Nanobody mutations against an Oceanispirochaeta RNA-binding protein

Target, an RNA-binding protein from Oceanispirochaeta (possibly a single domain of it): MMNMSLLWKGVCSMSETTVQDVYLGNLSYDISDEDLYEILEQFGPVTDVNHIQKKGIAYVKFAQEEDAEMAIKSLEGVPFLGRKLIMDWAKPKKMSTRK

Starting nanobody (VHH), the binder: QVKLQESGGGLVQPGESLTLSCAVSVRIALPFAAGWYRQAPGKQREMVASIDIPGSTDYLDSVKGRFTVSRDNTKNTVKLQMNSLKPEDTAIYYCNAIFRRRGEEYDYWGQGTQVTVSS

Here is the predicted structure of the unmutated complex.
Amino acid sequence: MMNMSLLWKGVCSMSETTVQDVYLGNLSYDISDEDLYEILEQFGPVTDVNHIQKKGIAYVKFAQEEDAEMAIKSLEGVPFLGRKLIMDWAKPKKMSTRK
Amino acid sequence: QVKLQESGGGLVQPGESLTLSCAVSVRIALPFAAGWYRQAPGKQREMVASIDIPGSTDYLDSVKGRFTVSRDNTKNTVKLQMNSLKPEDTAIYYCNAIFRRRGEEYDYWGQGTQVTVSS
Repeated sequence: MMNMSLLWKGVCSMSETTVQDVYLGNLSYDISDEDLYEILEQFGPVTDVNHIQKKGIAYVKFAQEEDAEMAIKSLEGVPFLGRKLIMDWAKPKKMSTRK
Repeated sequence: QVKLQESGGGLVQPGESLTLSCAVSVRIALPFAAGWYRQAPGKQREMVASIDIPGSTDYLDSVKGRFTVSRDNTKNTVKLQMNSLKPEDTAIYYCNAIFRRRGEEYDYWGQGTQVTVSS
């Protein structure tokens, strides 16, 4: 009989397009993409960083949802380069676009 | 680029307390796993206390209940509160930090701070 924990984790590891992005805000303009990877990789594999440096925000994808949850819990409100990090699940974007 | 510096060691009497501090010098504050190790003369280095990134701690059995490890991620410091010190706690205490970079783990060590509990 398969362990339900192992089966659940296997299904979870195959899901990439349904995982909600993680939002980071109030980033110092001096933070680089490398800095973001370095900070976030402490919690687990990061598969994408979309850093909008001019706005001081980023959208990040973790390979595992549980790593993202731990990162949000651990980093929300922590100062980086003198600015208190805003970190939470990103709002889902609508797929409607306008020309 | 990562540098660890211990402080707070010294000479104390049995039953007294010490607080060790480890400053982790990085350009940007990072979450990190950390630990305290000790080495007495003629003995192998042994893990005394550890704290992982989520904040879960583990201790050598002989110090459990007497020692407490803590971490301040905003100041990049790790502390070891050592209560009810005994002569057998005499050792050089080293802090250790573990960082991930590009999928690999890197260990960093301080130079150590001496703790001496008189017999």

The site on the target comprised a helical stretch (Glu34, Tyr37, Glu38, Ile39, Glu41, Gln42, Phe43), further helical residues Met70, Ser74 and Leu75, strand residues Val78, Pro79 and Phe80, and the loop residue Leu81. All structures and binding changes here were computational predictions, not experimental observations.

Each mutant was made from, and compared with, the best design so far, called the incumbent. The first incumbent was the starting nanobody, which could not be placed reliably on the target. All mutations were in the binder, and numbering is sequential along each chain rather than by an antibody scheme.

1. I53T in CDR2 and F99N in CDR3 were together predicted to be about neutral. Both replaced hydrophobic side chains with smaller polar ones, but the binding mode remained undefined and offered no contacts to compare. The starting design was kept.

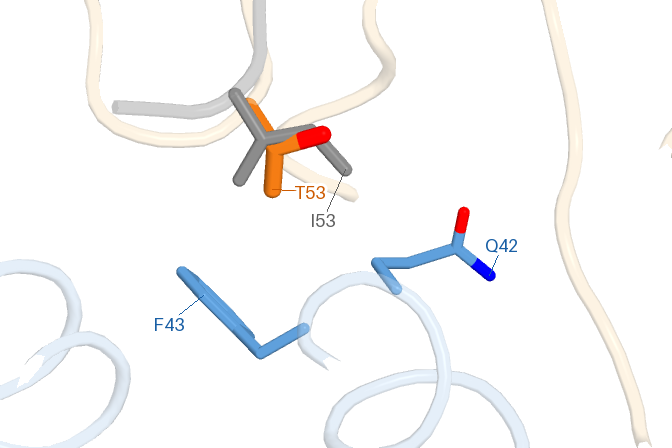
I53T near target Gln42 and Phe43, with the old side chain in gray, the new one in orange and target residues in blue. Throughout, dashed lines are the polar contacts of just the one model drawn; the description keeps to bonds found in a majority of the models.

2. P31V in CDR1 was predicted to improve binding. The nanobody now had a defined position, with Val31 against target Phe43. Valine may have suited that aromatic surface, or removing proline may have freed the loop's backbone. This mutant became the incumbent.

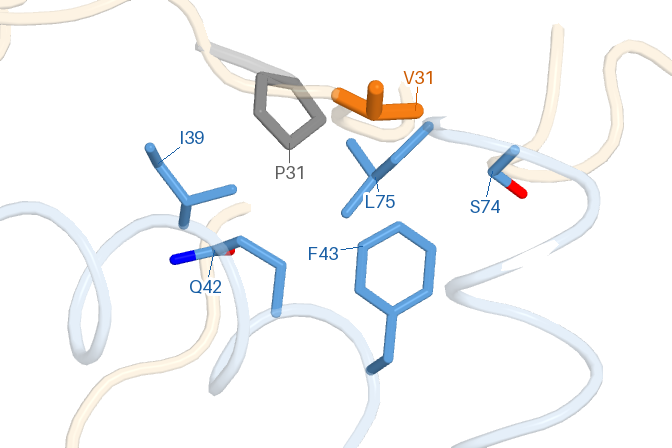
P31V with target Ile39, Gln42, Phe43, Ser74 and Leu75.

3. With L30R in CDR1 and S56N in CDR2, predicted affinity fell. Leu30 had rested against target Glu38 and Ile39, while Ser56 had no consistent contact. The mutant had no reliable placement, and the two effects could not be separated.

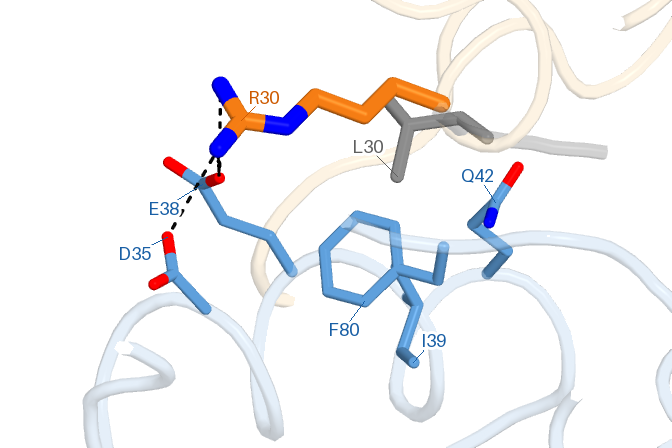
L30R with target Asp35, Glu38, Ile39, Gln42 and Phe80.

4. The CDR3 pair R100Y and E105D was predicted to impair binding severely. Arg100 had lain against target Gln42 and hydrogen-bonded to it through the backbone, whereas Glu105 made no lasting contact. The binding mode became uncertain. Losing a positive charge near an acidic helix may have contributed, though neither mutation was tested alone.

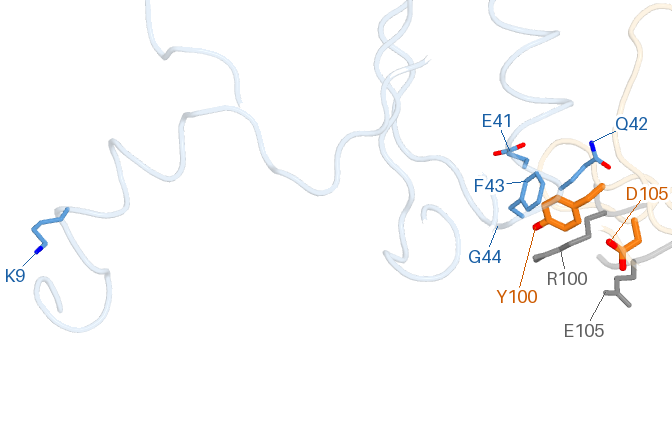
R100Y and E105D with target Glu41, Gln42, Phe43 and nearby residues.

5. P54F in CDR2 was predicted to be deleterious. Pro54 had touched target Met70, and with phenylalanine there the complex could no longer be modelled confidently. The larger ring may have fitted poorly in this incumbent's arrangement.

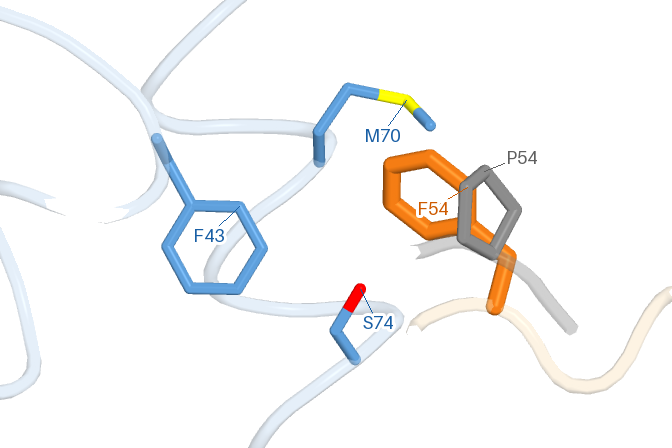
P54F with target Phe43, Met70 and Ser74.

6. I28A in CDR1 lowered predicted affinity. Ile28 had spanned target Ile31, Asp35, Ile39 and Phe80, while alanine reached only Phe80. Binder Ala29 lost Phe80, and binder Leu30 moved from target Glu38 and Ile39 to Leu75, Val78 and Phe80. This rearrangement apparently did not make up for the missing hydrophobic bulk.

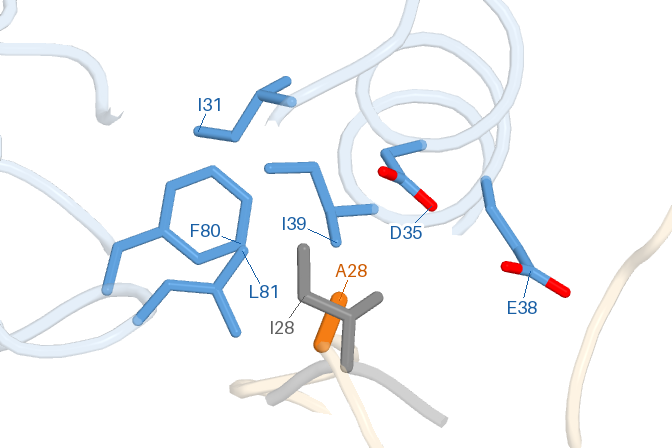
I28A with target Ile31, Asp35, Ile39, Phe80 and nearby residues.

7. I53L in CDR2 with R102N in CDR3 was predicted to impair binding. Ile53 had packed against target Phe43, Arg102 had no regular partner, and the mutant's position was unresolved. Either the altered branching at 53 or the lost charge at 102 could have mattered.

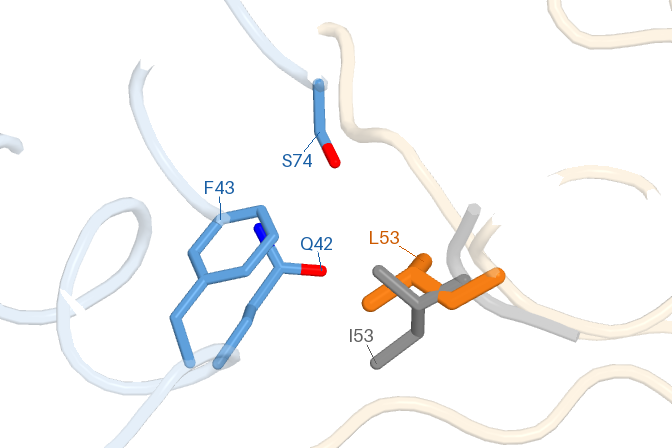
I53L with target Gln42, Phe43 and Ser74.

8. A29D and V31I, both in CDR1, caused a large fall in predicted affinity. Ala29 had touched target Phe80 and Val31 target Phe43, and the mutant lacked a dependable binding mode. A carboxylate beside a hydrophobic patch was a plausible cost, but so was extra bulk at 31.

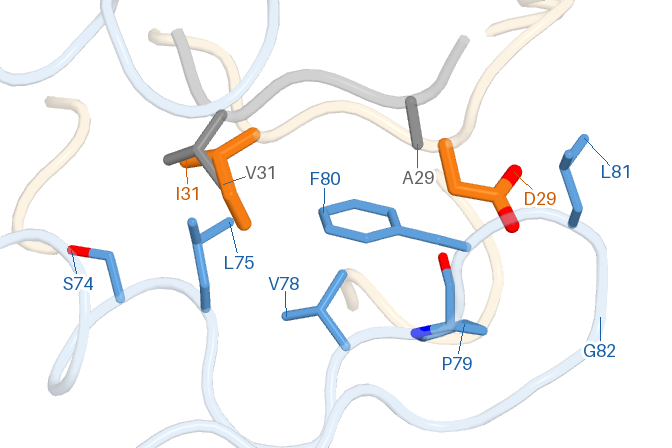
A29D and V31I with target Ser74, Leu75, Val78, Phe80 and nearby residues.

9. L30V in CDR1 plus E104P in CDR3 was predicted to be deleterious. The shorter Val30 lost leucine's contacts with target Glu38 and Ile39, and neither residue at 104 engaged the target consistently. Binder Val31 gained target Ser74, while binder Ile28 lost target Ile31. Reduced packing may explain the result, although proline could also have constrained CDR3.

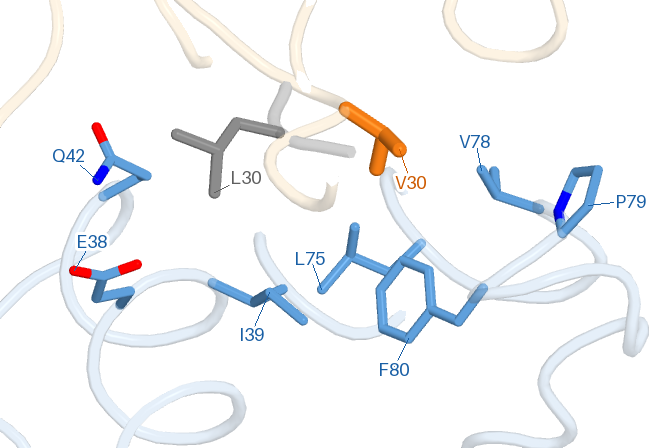
L30V with target Glu38, Ile39, Gln42, Phe80 and nearby residues.

10. Predicted affinity dropped with V31P in CDR1 and E104L in CDR3. Val31 had contacted target Phe43, while Glu104 had no stable partner. With proline restored, the placement was again uncertain, which agreed with mutant 2 without excluding an effect of Leu104.

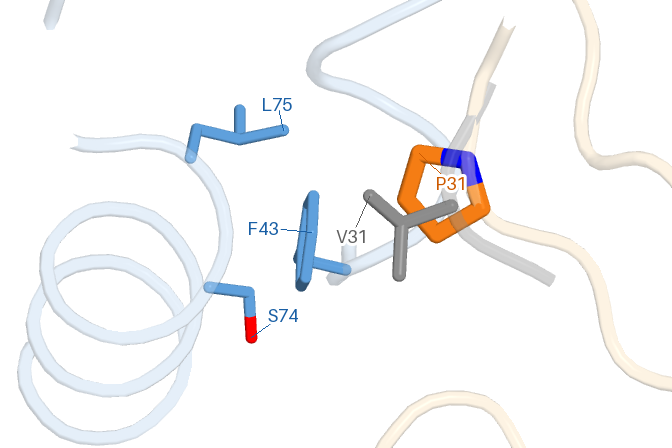
V31P with target Phe43, Ser74 and Leu75.

11. L30F in CDR1 and I53E in CDR2 were predicted to be strongly deleterious. No trustworthy arrangement replaced the packing of Leu30 on target Glu38 and Ile39 and of Ile53 on target Phe43. Charge against an aromatic face seemed unfavorable, and the ring at 30 may have added crowding.

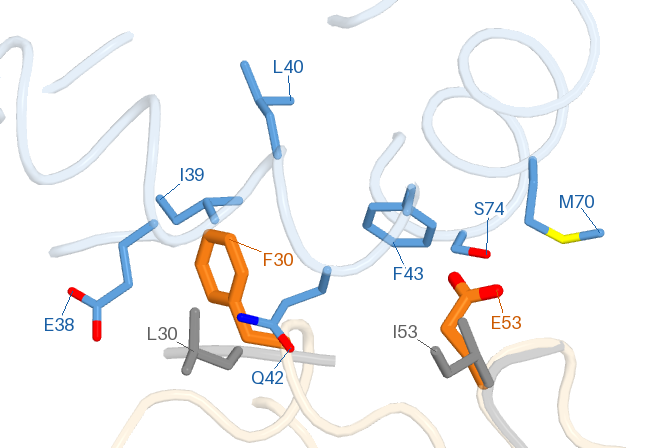
L30F and I53E, superimposed on the incumbent's pose, with target Glu38, Ile39, Phe43 and nearby residues.

12. F99L and R100K in CDR3 were predicted to impair binding greatly. Phe99 had only grazed target Gln42, against which Arg100 had packed and made its backbone hydrogen bond. The mutant could not be positioned with confidence. Lysine kept the charge, so arginine's shape or the support of the loop by Phe99 may have mattered.

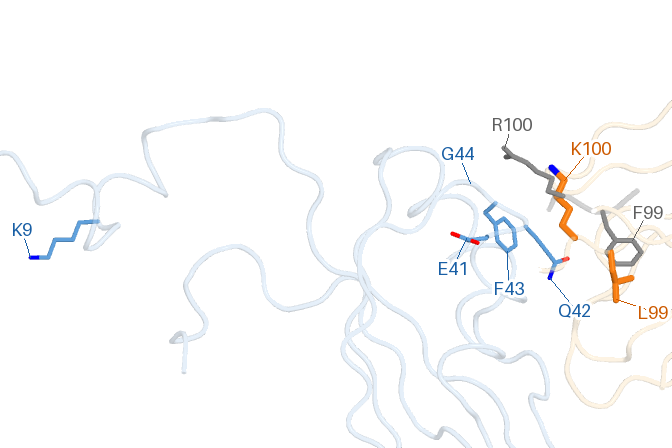
F99L and R100K with target Glu41, Gln42, Phe43 and nearby residues.

13. R27P and L30R in CDR1 raised predicted affinity sharply. Arg27 had formed salt bridges with target Asp35 and Glu38. Now the nanobody shifted, Pro27 lay against target Phe80, and Arg30 took over the bridge to Glu38. Binder Ala29 and Phe32 gained backbone hydrogen bonds to target Gln42, and binder Ile53 reached target Ser74, while binder Ile28 left target Ile31, Asp35 and Ile39. Since L30R had also appeared in the poorer mutant 3, its value probably depended on its neighbors. The new incumbent carried both mutations along with P31V.

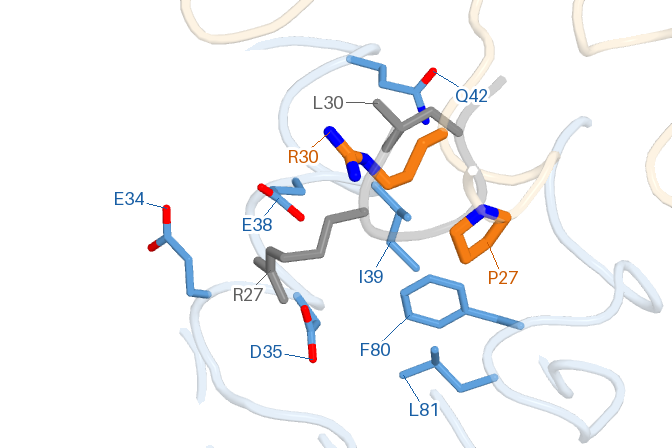
R27P and L30R with target Asp35, Glu38, Gln42, Phe80 and nearby residues.

14. V31A in CDR1 with R100D in CDR3 was predicted to impair binding severely. In the shifted arrangement Val31 had just brushed target Gln42, and Arg100 had packed against it. The mutant had no well-defined position. Aspartate may have been repelled by the acidic helix, though trimming Val31 could also have unsettled CDR1.

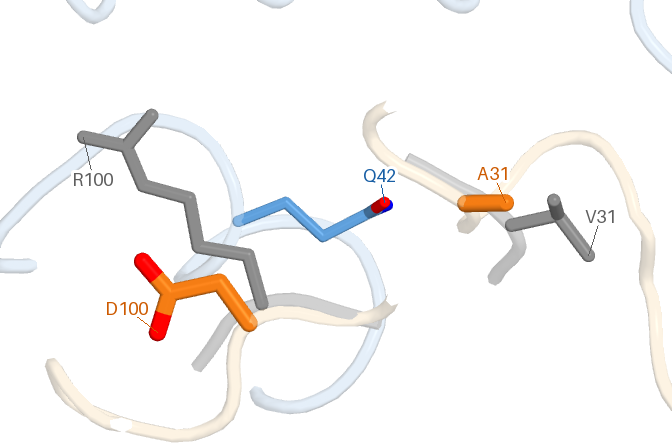
V31A and R100D, superimposed on the incumbent's pose, with target Gln42.

15. P54F and D58N in CDR2 were predicted to be beneficial. Pro54 had touched only target Met70, whereas Phe54 covered both Met70 and Phe43. Position 58 had no persistent contact before or after. Binder Ala29 lost target Phe80, and binder Ile53 lost target Ser74. Given that P54F alone had been unfavorable in mutant 5, the shifted arrangement may have made room for the ring, or removing a negative charge at 58 may have helped. Both mutations passed into the new incumbent.

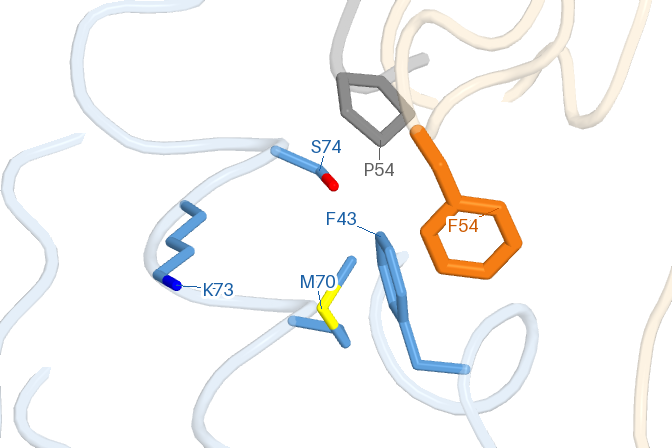
P54F with target Phe43, Met70, Lys73 and Ser74.

16. With A29V in CDR1, predicted affinity fell. Valine kept alanine's backbone hydrogen bond to target Gln42 and added packing against target Ile39, Leu75, Val78 and Phe80. The contacts did not explain the loss, though a branched side chain may have strained the loop.

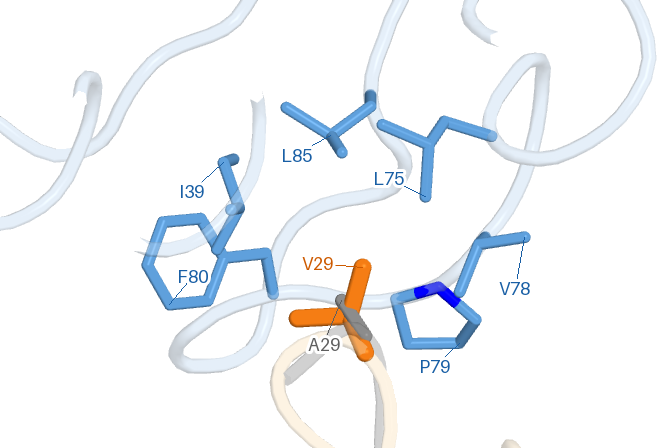
A29V with target Ile39, Leu75, Val78, Phe80 and nearby residues.

17. R30I in CDR1 was predicted to be highly deleterious. It removed the salt bridge to target Glu38, and the binding mode became uncertain. This single mutation suggested that the shifted arrangement relied on a long, positive side chain at 30.

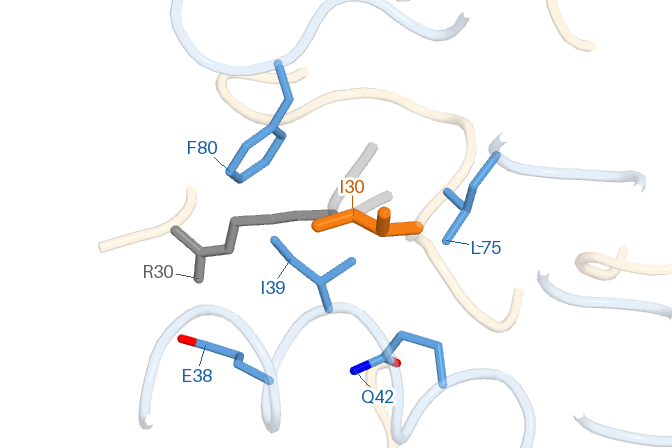
R30I with target Glu38, Ile39, Gln42, Leu75 and Phe80.

18. I53Q in CDR2 produced a steep drop in predicted affinity. Glutamine still touched target Phe43, as isoleucine had, and also reached target Ser74. Its polar amide was presumably a poorer partner for the aromatic ring.

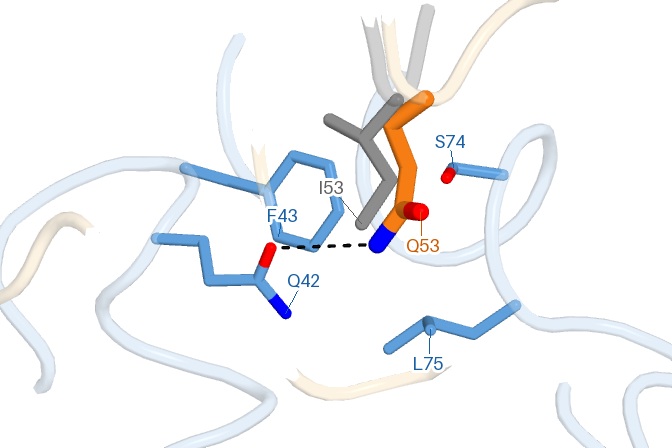
I53Q with target Gln42, Phe43, Ser74 and Leu75.

19. I28Y in CDR1 and R101T in CDR3 were predicted to impair binding greatly. Tyr28 packed against target Val78, which Ile28 had scarcely reached. Thr101 touched target Glu38 and hydrogen-bonded to its backbone, but lost arginine's salt bridges to target Glu34 and Glu41. Binder Arg102 gained a bridge to target Glu34 and contact with Tyr37, and binder Arg30 reached target Phe80. The loss of Arg101 was a likely cost, although it was not separated from I28Y.

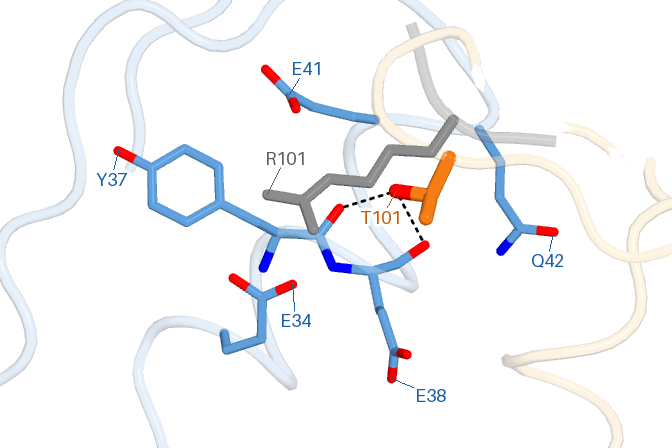
R101T with target Glu34, Tyr37, Glu38, Glu41 and Gln42.

The best design was mutant 15, carrying R27P, L30R, P31V, P54F and D58N. It had a confidently modelled interface and was predicted to bind far better than the start.

Final sequence: QVKLQESGGGLVQPGESLTLSCAVSVPIARVFAAGWYRQAPGKQREMVASIDIFGSTNYLDSVKGRFTVSRDNTKNTVKLQMNSLKPEDTAIYYCNAIFRRRGEEYDYWGQGTQVTVSS

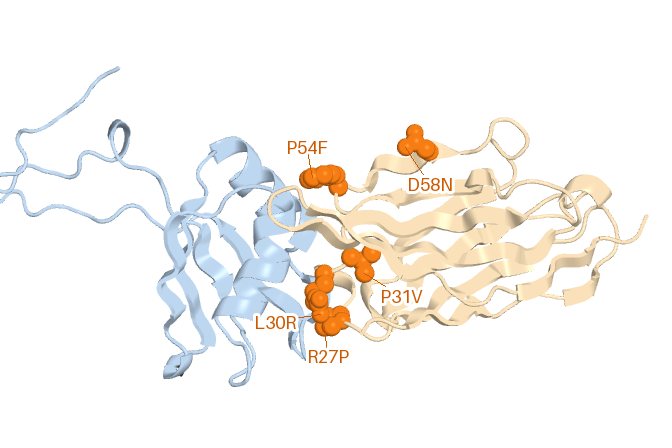
The final complex, with the target in pale blue, the binder in pale orange and side chains that differ from the start as orange spheres.

The predictions favored a binder that met the target's acidic helix with arginines and its hydrophobic surfaces with closely fitted nonpolar side chains. Binder Arg30 paired with target Glu38, Arg101 with Glu34 and Glu41, and Arg102 with Glu41, to which it also made a backbone-to-backbone hydrogen bond. Binder Ile53 and Phe54 covered target Phe43, with Phe54 extending to Met70. Binder Pro27 rested on target Phe80, and framework Asn73 on target Val78. Backbone hydrogen bonds from binder Ala29 and Phe32 to target Gln42 held CDR1 in place.

Single mutations gave the clearest predicted preferences: valine over proline at 31, isoleucine over alanine at 28 in the earlier arrangement and, in the final one, a small residue at 29, arginine at 30 and a hydrophobic residue at 53. Paired mutations also argued, less directly, for keeping Arg100 and Arg101. The predictions disfavored a polar group against target Phe43 and probably added negative charge near the acidic helix. Extra contacts alone did not raise predicted affinity, and the value of Arg30 and Phe54 appeared to depend on the rest of the binder.